Researcher: The target is thioredoxin from Maribacter: MKKSFKKNIGSDIPSLVHFYANWCTPCKLMTPILEQIEEEMGESLNVVEIDVEAKKKLARRYKIKSLPTLLIFKNGEPLWRQSGMIQKDDIKKAIIEFT

The starting antibody Fv, numbered sequentially along each chain, is: VH: QVQLQESGPGLVKPSETLSLTCTVSGGSISSSNDIWGWIRQPPGKGLEWIGSILVMAGTLYNPSLKSRVTISVDTSKNQFSLKMNSMTAADTAVYYCARLILVEPSPGSSKVTLAVEYWGQGTLVTVSS VL: QSALTQPPSVSGAPGQRVAISCTGSSANTGKLLNVHWYQQLPRTAPKLLIYGNSKRASGVPDRFSGSQSGTSASLVITGLQPEDEADYFCQSTDSDGVNLVFGTGTKVTVL

Folding the sequences together gives this model.
Amino acid sequence: MKKSFKKNIGSDIPSLVHFYANWCTPCKLMTPILEQIEEEMGESLNVVEIDVEAKKKLARRYKIKSLPTLLIFKNGEPLWRQSGMIQKDDIKKAIIEFT
Amino acid sequence: QVQLQESGPGLVKPSETLSLTCTVSGGSISSSNDIWGWIRQPPGKGLEWIGSILVMAGTLYNPSLKSRVTISVDTSKNQFSLKMNSMTAADTAVYYCARLILVEPSPGSSKVTLAVEYWGQGTLVTVSS
Amino acid sequence: QSALTQPPSVSGAPGQRVAISCTGSSANTGKLLNVHWYQQLPRTAPKLLIYGNSKRASGVPDRFSGSQSGTSASLVITGLQPEDEADYFCQSTDSDGVNLVFGTGTKVTVL
Repeated sequence: MKKSFKKNIGSDIPSLVHFYANWCTPCKLMTPILEQIEEEMGESLNVVEIDVEAKKKLARRYKIKSLPTLLIFKNGEPLWRQSGMIQKDDIKKAIIEFT
Repeated sequence: QVQLQESGPGLVKPSETLSLTCTVSGGSISSSNDIWGWIRQPPGKGLEWIGSILVMAGTLYNPSLKSRVTISVDTSKNQFSLKMNSMTAADTAVYYCARLILVEPSPGSSKVTLAVEYWGQGTLVTVSS
Repeated sequence: QSALTQPPSVSGAPGQRVAISCTGSSANTGKLLNVHWYQQLPRTAPKLLIYGNSKRASGVPDRFSGSQSGTSASLVITGLQPEDEADYFCQSTDSDGVNLVFGTGTKVTVL
């Protein structure tokens, strides 16, 4: 689990990481947005979902204080952060900046 | 039961900014993951979603309106507000505030949807040219 | 963005059955879309009638029912009554999952 996350964010293609919880209603609204982005970008993007209740240490490490939170990683580095909901076009603009 | 009441001017000059407020009673706007929104209806026409807010989780806007719309919340007054810049005659409509609810997908589907659970009474905003 | 198309009007005599269709352009093959329905009486705000395709909102009589198949949904009113004369709107969410999309509206006339 921890090694799988580290491997994904270490990639030279961008990784979009969604921190969520099952009690988080806005997080449920993010899921179809992320599915559309994953479908459109294919192998150019990794999409990773992290349940903060299952991964509390990881959530604390990245200072996840509100949900949903999105991070973009490339080569192990967090390059971009969004707290709160964000719509598809703005996510895509952020991904393109780091592609 | 939650009740919604719009307030604001009924007349706006072209190019000016509309500012509307929705007062929520019978419940708290910061309670749980409730979703609050604005919807408008030009006279004799259909309904158009403007945008939605979750107090702790941000806003979503109709892409066609996003560049000139801001939705905000004042938890101390139990109110949320709409600002819409650069008004034109095409923006003449009844404006409704609303409480939205997430509807879980049917069996065999993965897609949640949003429904409008409660509507305000609506306020007519006229943009005179 | 896809619009939801409804007939502009339907009519029926008291006691009869009317049906209102709601048709979207196909968004995704093989996926079911939840459709919600609203009643708007003259000069009033809309009111939630049916949600999740077929579930009646609180206080809605049994003579209102909804169904969905493929990219089409239907609202049926049986035992039509004079107070059912109103505009009816379907509504769903677009493929991005967050944008509300309303149908074009149907005026129900009770003869």

Modeller: All structures and binding outcomes here are computed rather than measured.

Researcher: The first trial combines heavy-chain N33Y and A57H with light-chain G97M. Originally, N33 hydrogen-bonds to target T25, A57 touches target P26 and shares a backbone hydrogen bond with target M85, and G97 grazes target L29 and P32. What happens?

Modeller: Predicted binding is weaker. The tyrosine trades its position's hydrogen bond for packing, the histidine adds a bond to target L67's backbone, and the methionine meets target P32. Light-chain V98 loses target I33. No single substitution can be blamed.

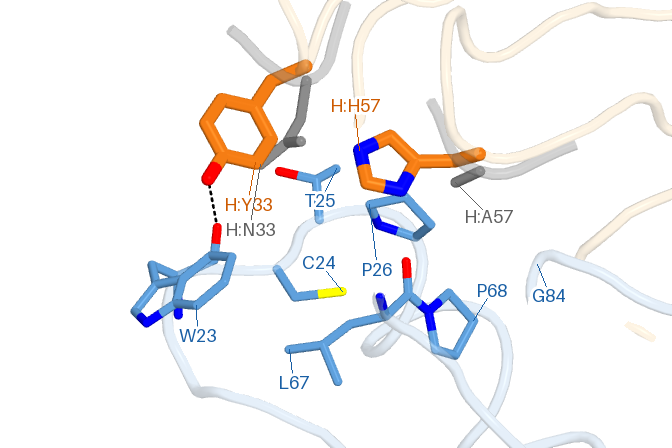
Heavy-chain A57H and N33Y near target T25, P26 and L67, with old side chains gray, new ones orange and target residues blue. Here and below, any dashes link polar atoms that lie close in one sampled model; only those that persist from model to model count as bonds in the text.

Researcher: What about heavy-chain I35L with light-chain D96E and G97A? I35 grazes target T25 and L29, D96 forms a salt bridge with target K88, and G97 makes only glancing contact.

Modeller: Predicted affinity is about unchanged, so the start remains the baseline. Leucine packs against target L29 and alanine against target P32, while glutamate touches target K88 without the bridge. Gains and losses may cancel.

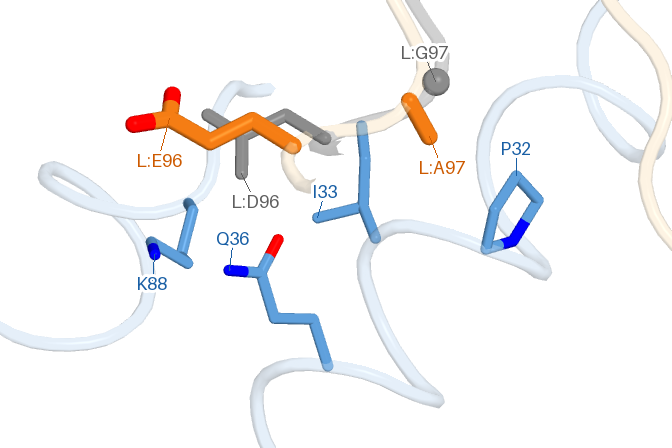
Light-chain D96E and G97A near target P32 and K88.

Researcher: And heavy-chain N33D and S110R with light-chain S95L? N33 bonds to target T25, S110 has no lasting contact, and S95 brushes target Q36.

Modeller: The modelled interface improves, making this the baseline. Aspartate keeps the hydrogen bond, leucine stays peripheral, and arginine forms salt bridges with target E35 and E49. Heavy-chain V112 gains target K28. Charge pairing plausibly helps, but its effect is not isolated.

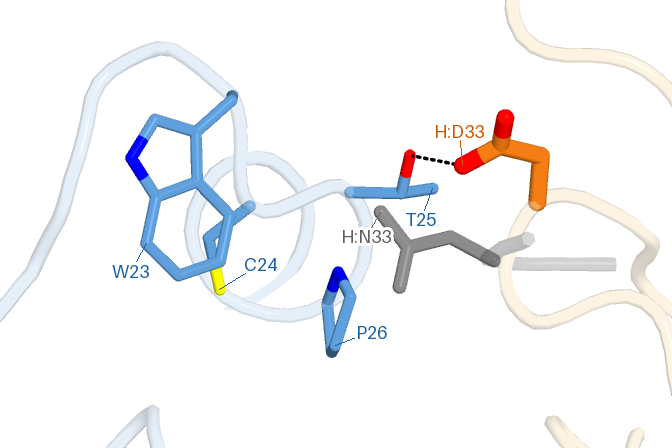
Heavy-chain N33D near target T25 and P26.

Researcher: How does heavy-chain A57L fare, where alanine sits against target P26 and M85?

Modeller: The calculation disfavors it. Leucine keeps both contacts, but heavy-chain L54 loses target L29, although heavy-chain R110 gains a hydrogen bond to target T31. Extra bulk may displace CDR-H2.

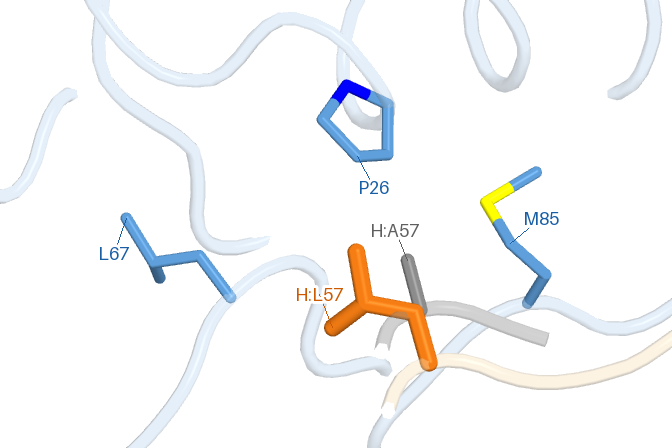
Heavy-chain A57L near target P26, L67 and M85.

Researcher: Heavy-chain L60, also in CDR-H2, rests on target M85 and Q87. What does L60Q do?

Modeller: Predicted binding is much weaker. Glutamine hydrogen-bonds to target Q87 but gives up the packing, and heavy-chain L54 loses target L29. Neither that bond nor new contacts elsewhere with target T31 and P32 seem to replace hydrophobic cover over the methionine.

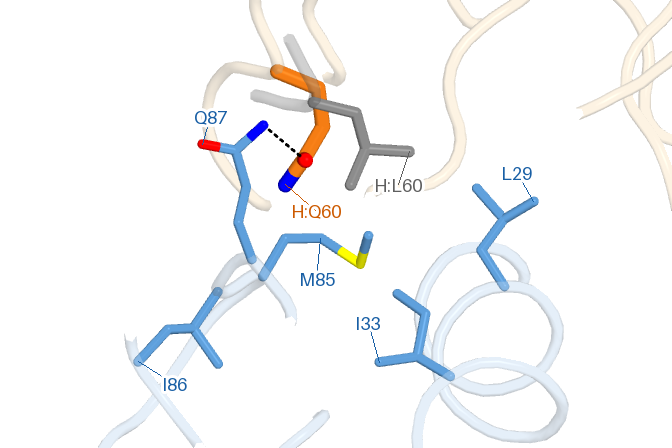
Heavy-chain L60Q near target M85 and Q87.

Researcher: Suppose heavy-chain L60Q comes with heavy-chain D33Y and L102S? D33 bonds to target T25, and L102 lies against target T25, K28 and L29.

Modeller: Predicted affinity is far lower. No reliable pose emerges, so new contacts cannot be read. Replacing two packing leucines with polar residues is a likely cost.

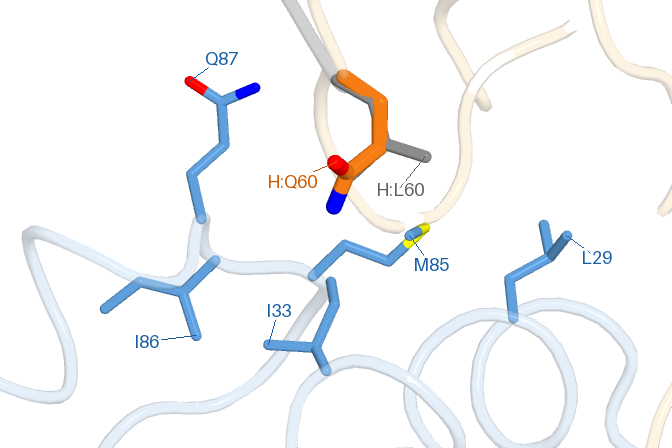
Heavy-chain L60Q near target M85, I86 and Q87.

Researcher: Heavy-chain L54 contacts target P26 and L29. What follows from L54F?

Modeller: Predicted binding is stronger, and this becomes the baseline. Phenylalanine keeps both contacts and reaches target M85, probably covering this nonpolar patch more fully. Heavy-chain L60 gains target I86, heavy-chain R110 exchanges its bridge to target E49 for packing against target T31, and heavy-chain V112 leaves target K28.

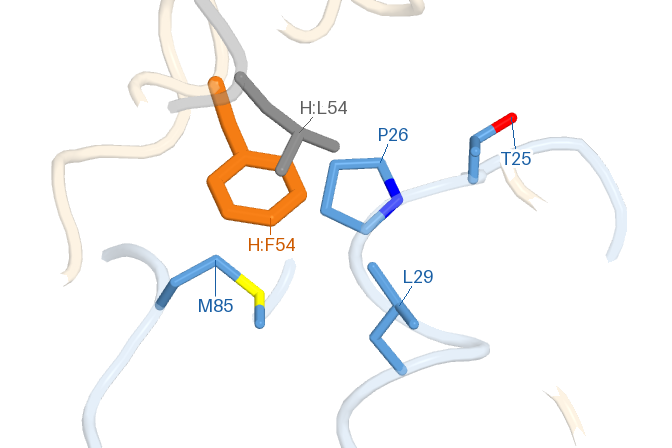
Heavy-chain L54F near target P26, L29 and M85.

Researcher: Light-chain D96 now only skims target L29, P32, I33, Q36 and K88. What about D96W?

Modeller: The modelled interface deteriorates. Tryptophan lies against target Q36 and K88, while heavy-chain R110 loses target T31. These polar neighbors may suit an acid better than a large ring.

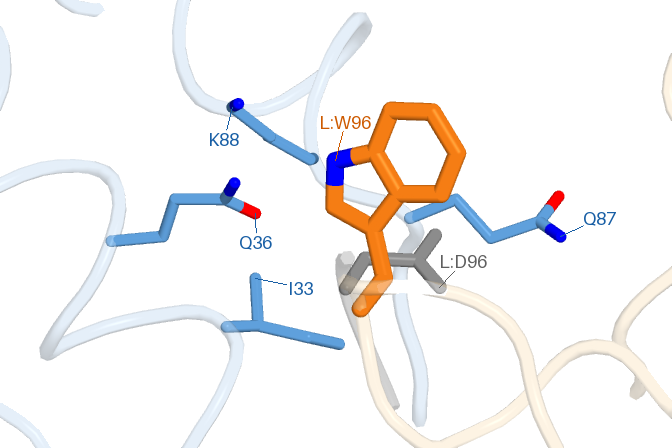
Light-chain D96W near target Q36 and K88.

Researcher: And heavy-chain A57V, at the alanine touching target P26 and bonding to target M85?

Modeller: Predicted affinity is lower. Valine retains the packing but loses the backbone bond, and heavy-chain D33 loses its bond to target T25. Branching close to the backbone probably crowds this site.

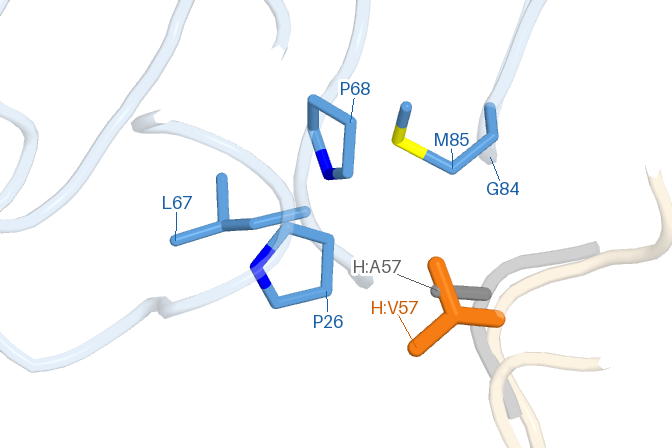
Heavy-chain A57V near target P26 and M85.

Researcher: This trial joins heavy-chain A57G, L60D and V112L. A57 has those same partners, L60 covers target M85, I86 and Q87, and V112 touches target L29. What results?

Modeller: The calculation strongly disfavors it and yields no dependable pose. Placing a charge against hydrophobic residues could be costly, though the three effects cannot be separated.

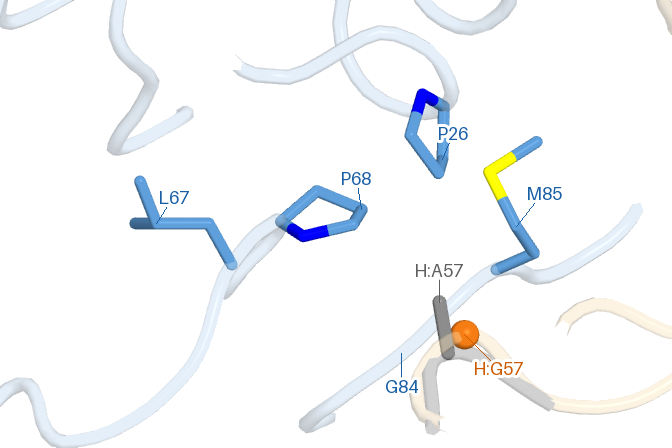
Heavy-chain A57G, laid onto the earlier design's pose, near target P26 and M85.

Researcher: Heavy-chain I35, in CDR-H1, now just grazes target T25. How does I35F fare?

Modeller: Predicted affinity is higher, and the substitution joins the baseline. The ring reaches target P26, L29 and M85, apparently filling space that isoleucine leaves open. Heavy-chain F54 cedes target L29 and M85, heavy-chain L60 loses target I86, and light-chain D96 gains a backbone hydrogen bond to target Q36.

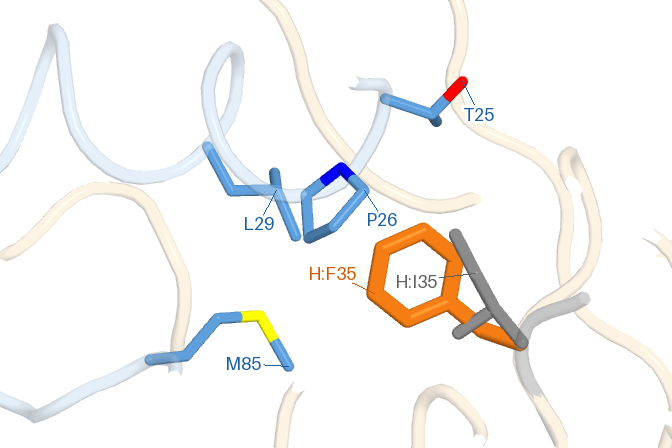
Heavy-chain I35F near target P26, L29 and M85.

Researcher: Heavy-chain S109, in CDR-H3, has no consistent target partner. What does S109K do?

Modeller: Predicted binding is about the same, and the baseline stands. Lysine finds no steady partner either, which may explain why. Heavy-chain K111 gains target P32, while contacts with target T31 and Q36 drop away.

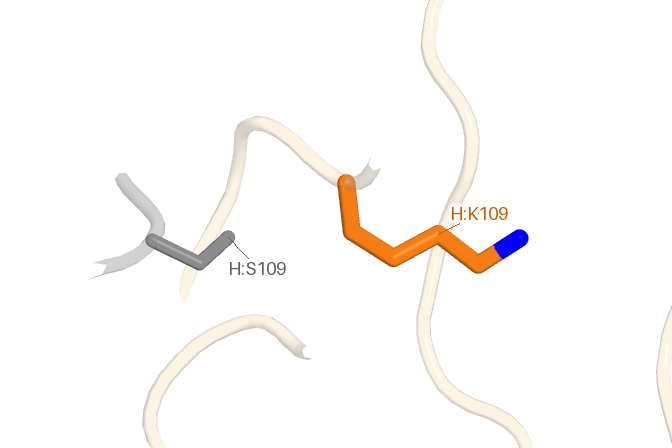
Heavy-chain S109K, with the old binder laid onto the new pose and no target residue close enough to draw.

Researcher: What about heavy-chain D33N, reverting the residue bonded to target T25?

Modeller: Predicted affinity is essentially level, so the baseline keeps aspartate. Asparagine also makes the bond, suggesting the charge is unimportant. Heavy-chain S32 adds a backbone bond to target T25, and heavy-chain R110 packs against target E35.

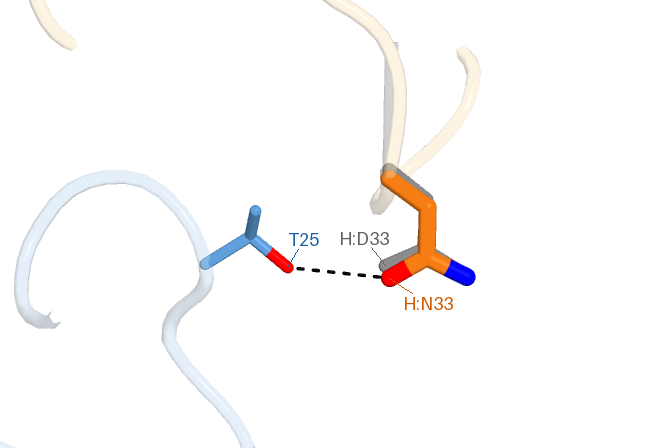
Heavy-chain D33N beside target T25.

Researcher: Light-chain V98, in CDR-L3, sits against target L29 and I33. And V98F?

Modeller: Predicted binding is weaker. Phenylalanine adds target P32 and heavy-chain R110 gains packing with target E35, but light-chain D96 loses its backbone bond to target Q36. The ring may distort the loop's fit.

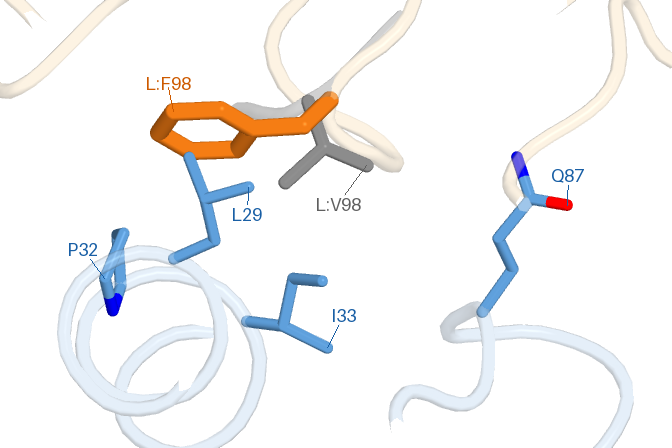
Light-chain V98F near target L29, P32 and I33.

Researcher: What happens with heavy-chain A57M, replacing the alanine against target P26 and M85?

Modeller: The modelled interface deteriorates sharply. Methionine keeps the backbone bond but loses target P26. As with leucine and valine, there seems to be too little room.

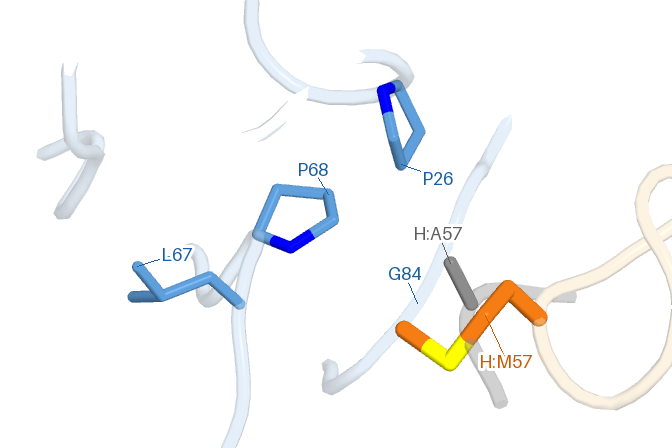
Heavy-chain A57M near target P26, L67 and G84.

Researcher: Heavy-chain G58 lightly touches target M85. How does G58L fare?

Modeller: Predicted affinity is far lower, with no trustworthy pose to explain it. Glycine may permit a loop shape or close approach that leucine cannot.

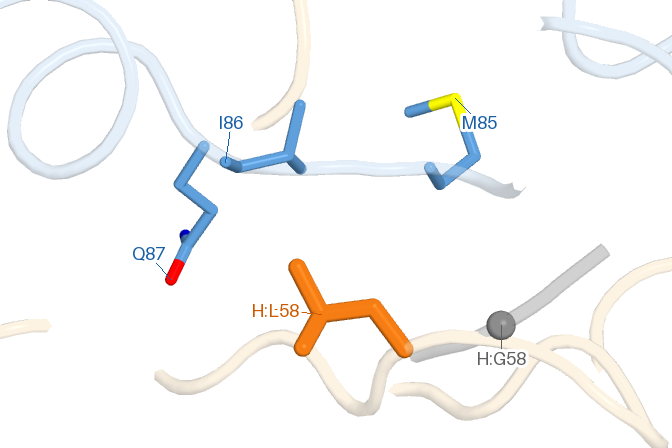
Heavy-chain G58L near target M85, I86 and Q87.

Researcher: Which design is best overall?

Modeller: The one carrying heavy-chain N33D, I35F, L54F and S110R with light-chain S95L. It has a confidently modelled interface and far stronger predicted binding than the start: VH: QVQLQESGPGLVKPSETLSLTCTVSGGSISSSDDFWGWIRQPPGKGLEWIGSIFVMAGTLYNPSLKSRVTISVDTSKNQFSLKMNSMTAADTAVYYCARLILVEPSPGSRKVTLAVEYWGQGTLVTVSS VL: QSALTQPPSVSGAPGQRVAISCTGSSANTGKLLNVHWYQQLPRTAPKLLIYGNSKRASGVPDRFSGSQSGTSASLVITGLQPEDEADYFCQSTDLDGVNLVFGTGTKVTVL

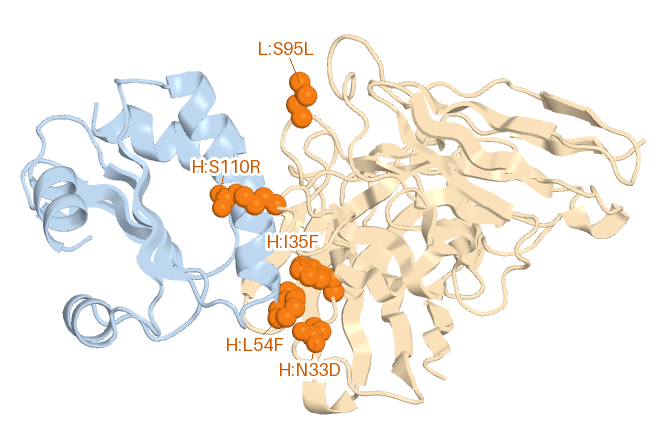
The final complex, with the target pale blue, the binder pale orange and side chains differing from the start as orange spheres.

Researcher: What does this target want from a binder?

Modeller: The predictions favor hydrophobic cover over target P26, L29 and M85, with phenylalanines at heavy-chain 35 and 54 and leucine at heavy-chain 60. Heavy-chain L102, V112 and L114 and light-chain V98 complete the packing around target L29.

Polar partners surround that patch. Aspartate or asparagine at heavy-chain 33 bonds to target T25, while light-chain N99 and the heavy-chain Y61 backbone bond to target Q87. Salt bridges join heavy-chain R110 and K111 to target E35, heavy-chain E104 to target K28, heavy-chain K66 to target D90, and light-chain D96 to target K88.

The calculations favor keeping heavy-chain A57 and G58 small, and avoiding polar residues at heavy-chain 60 or large rings at light-chain 96 and 98.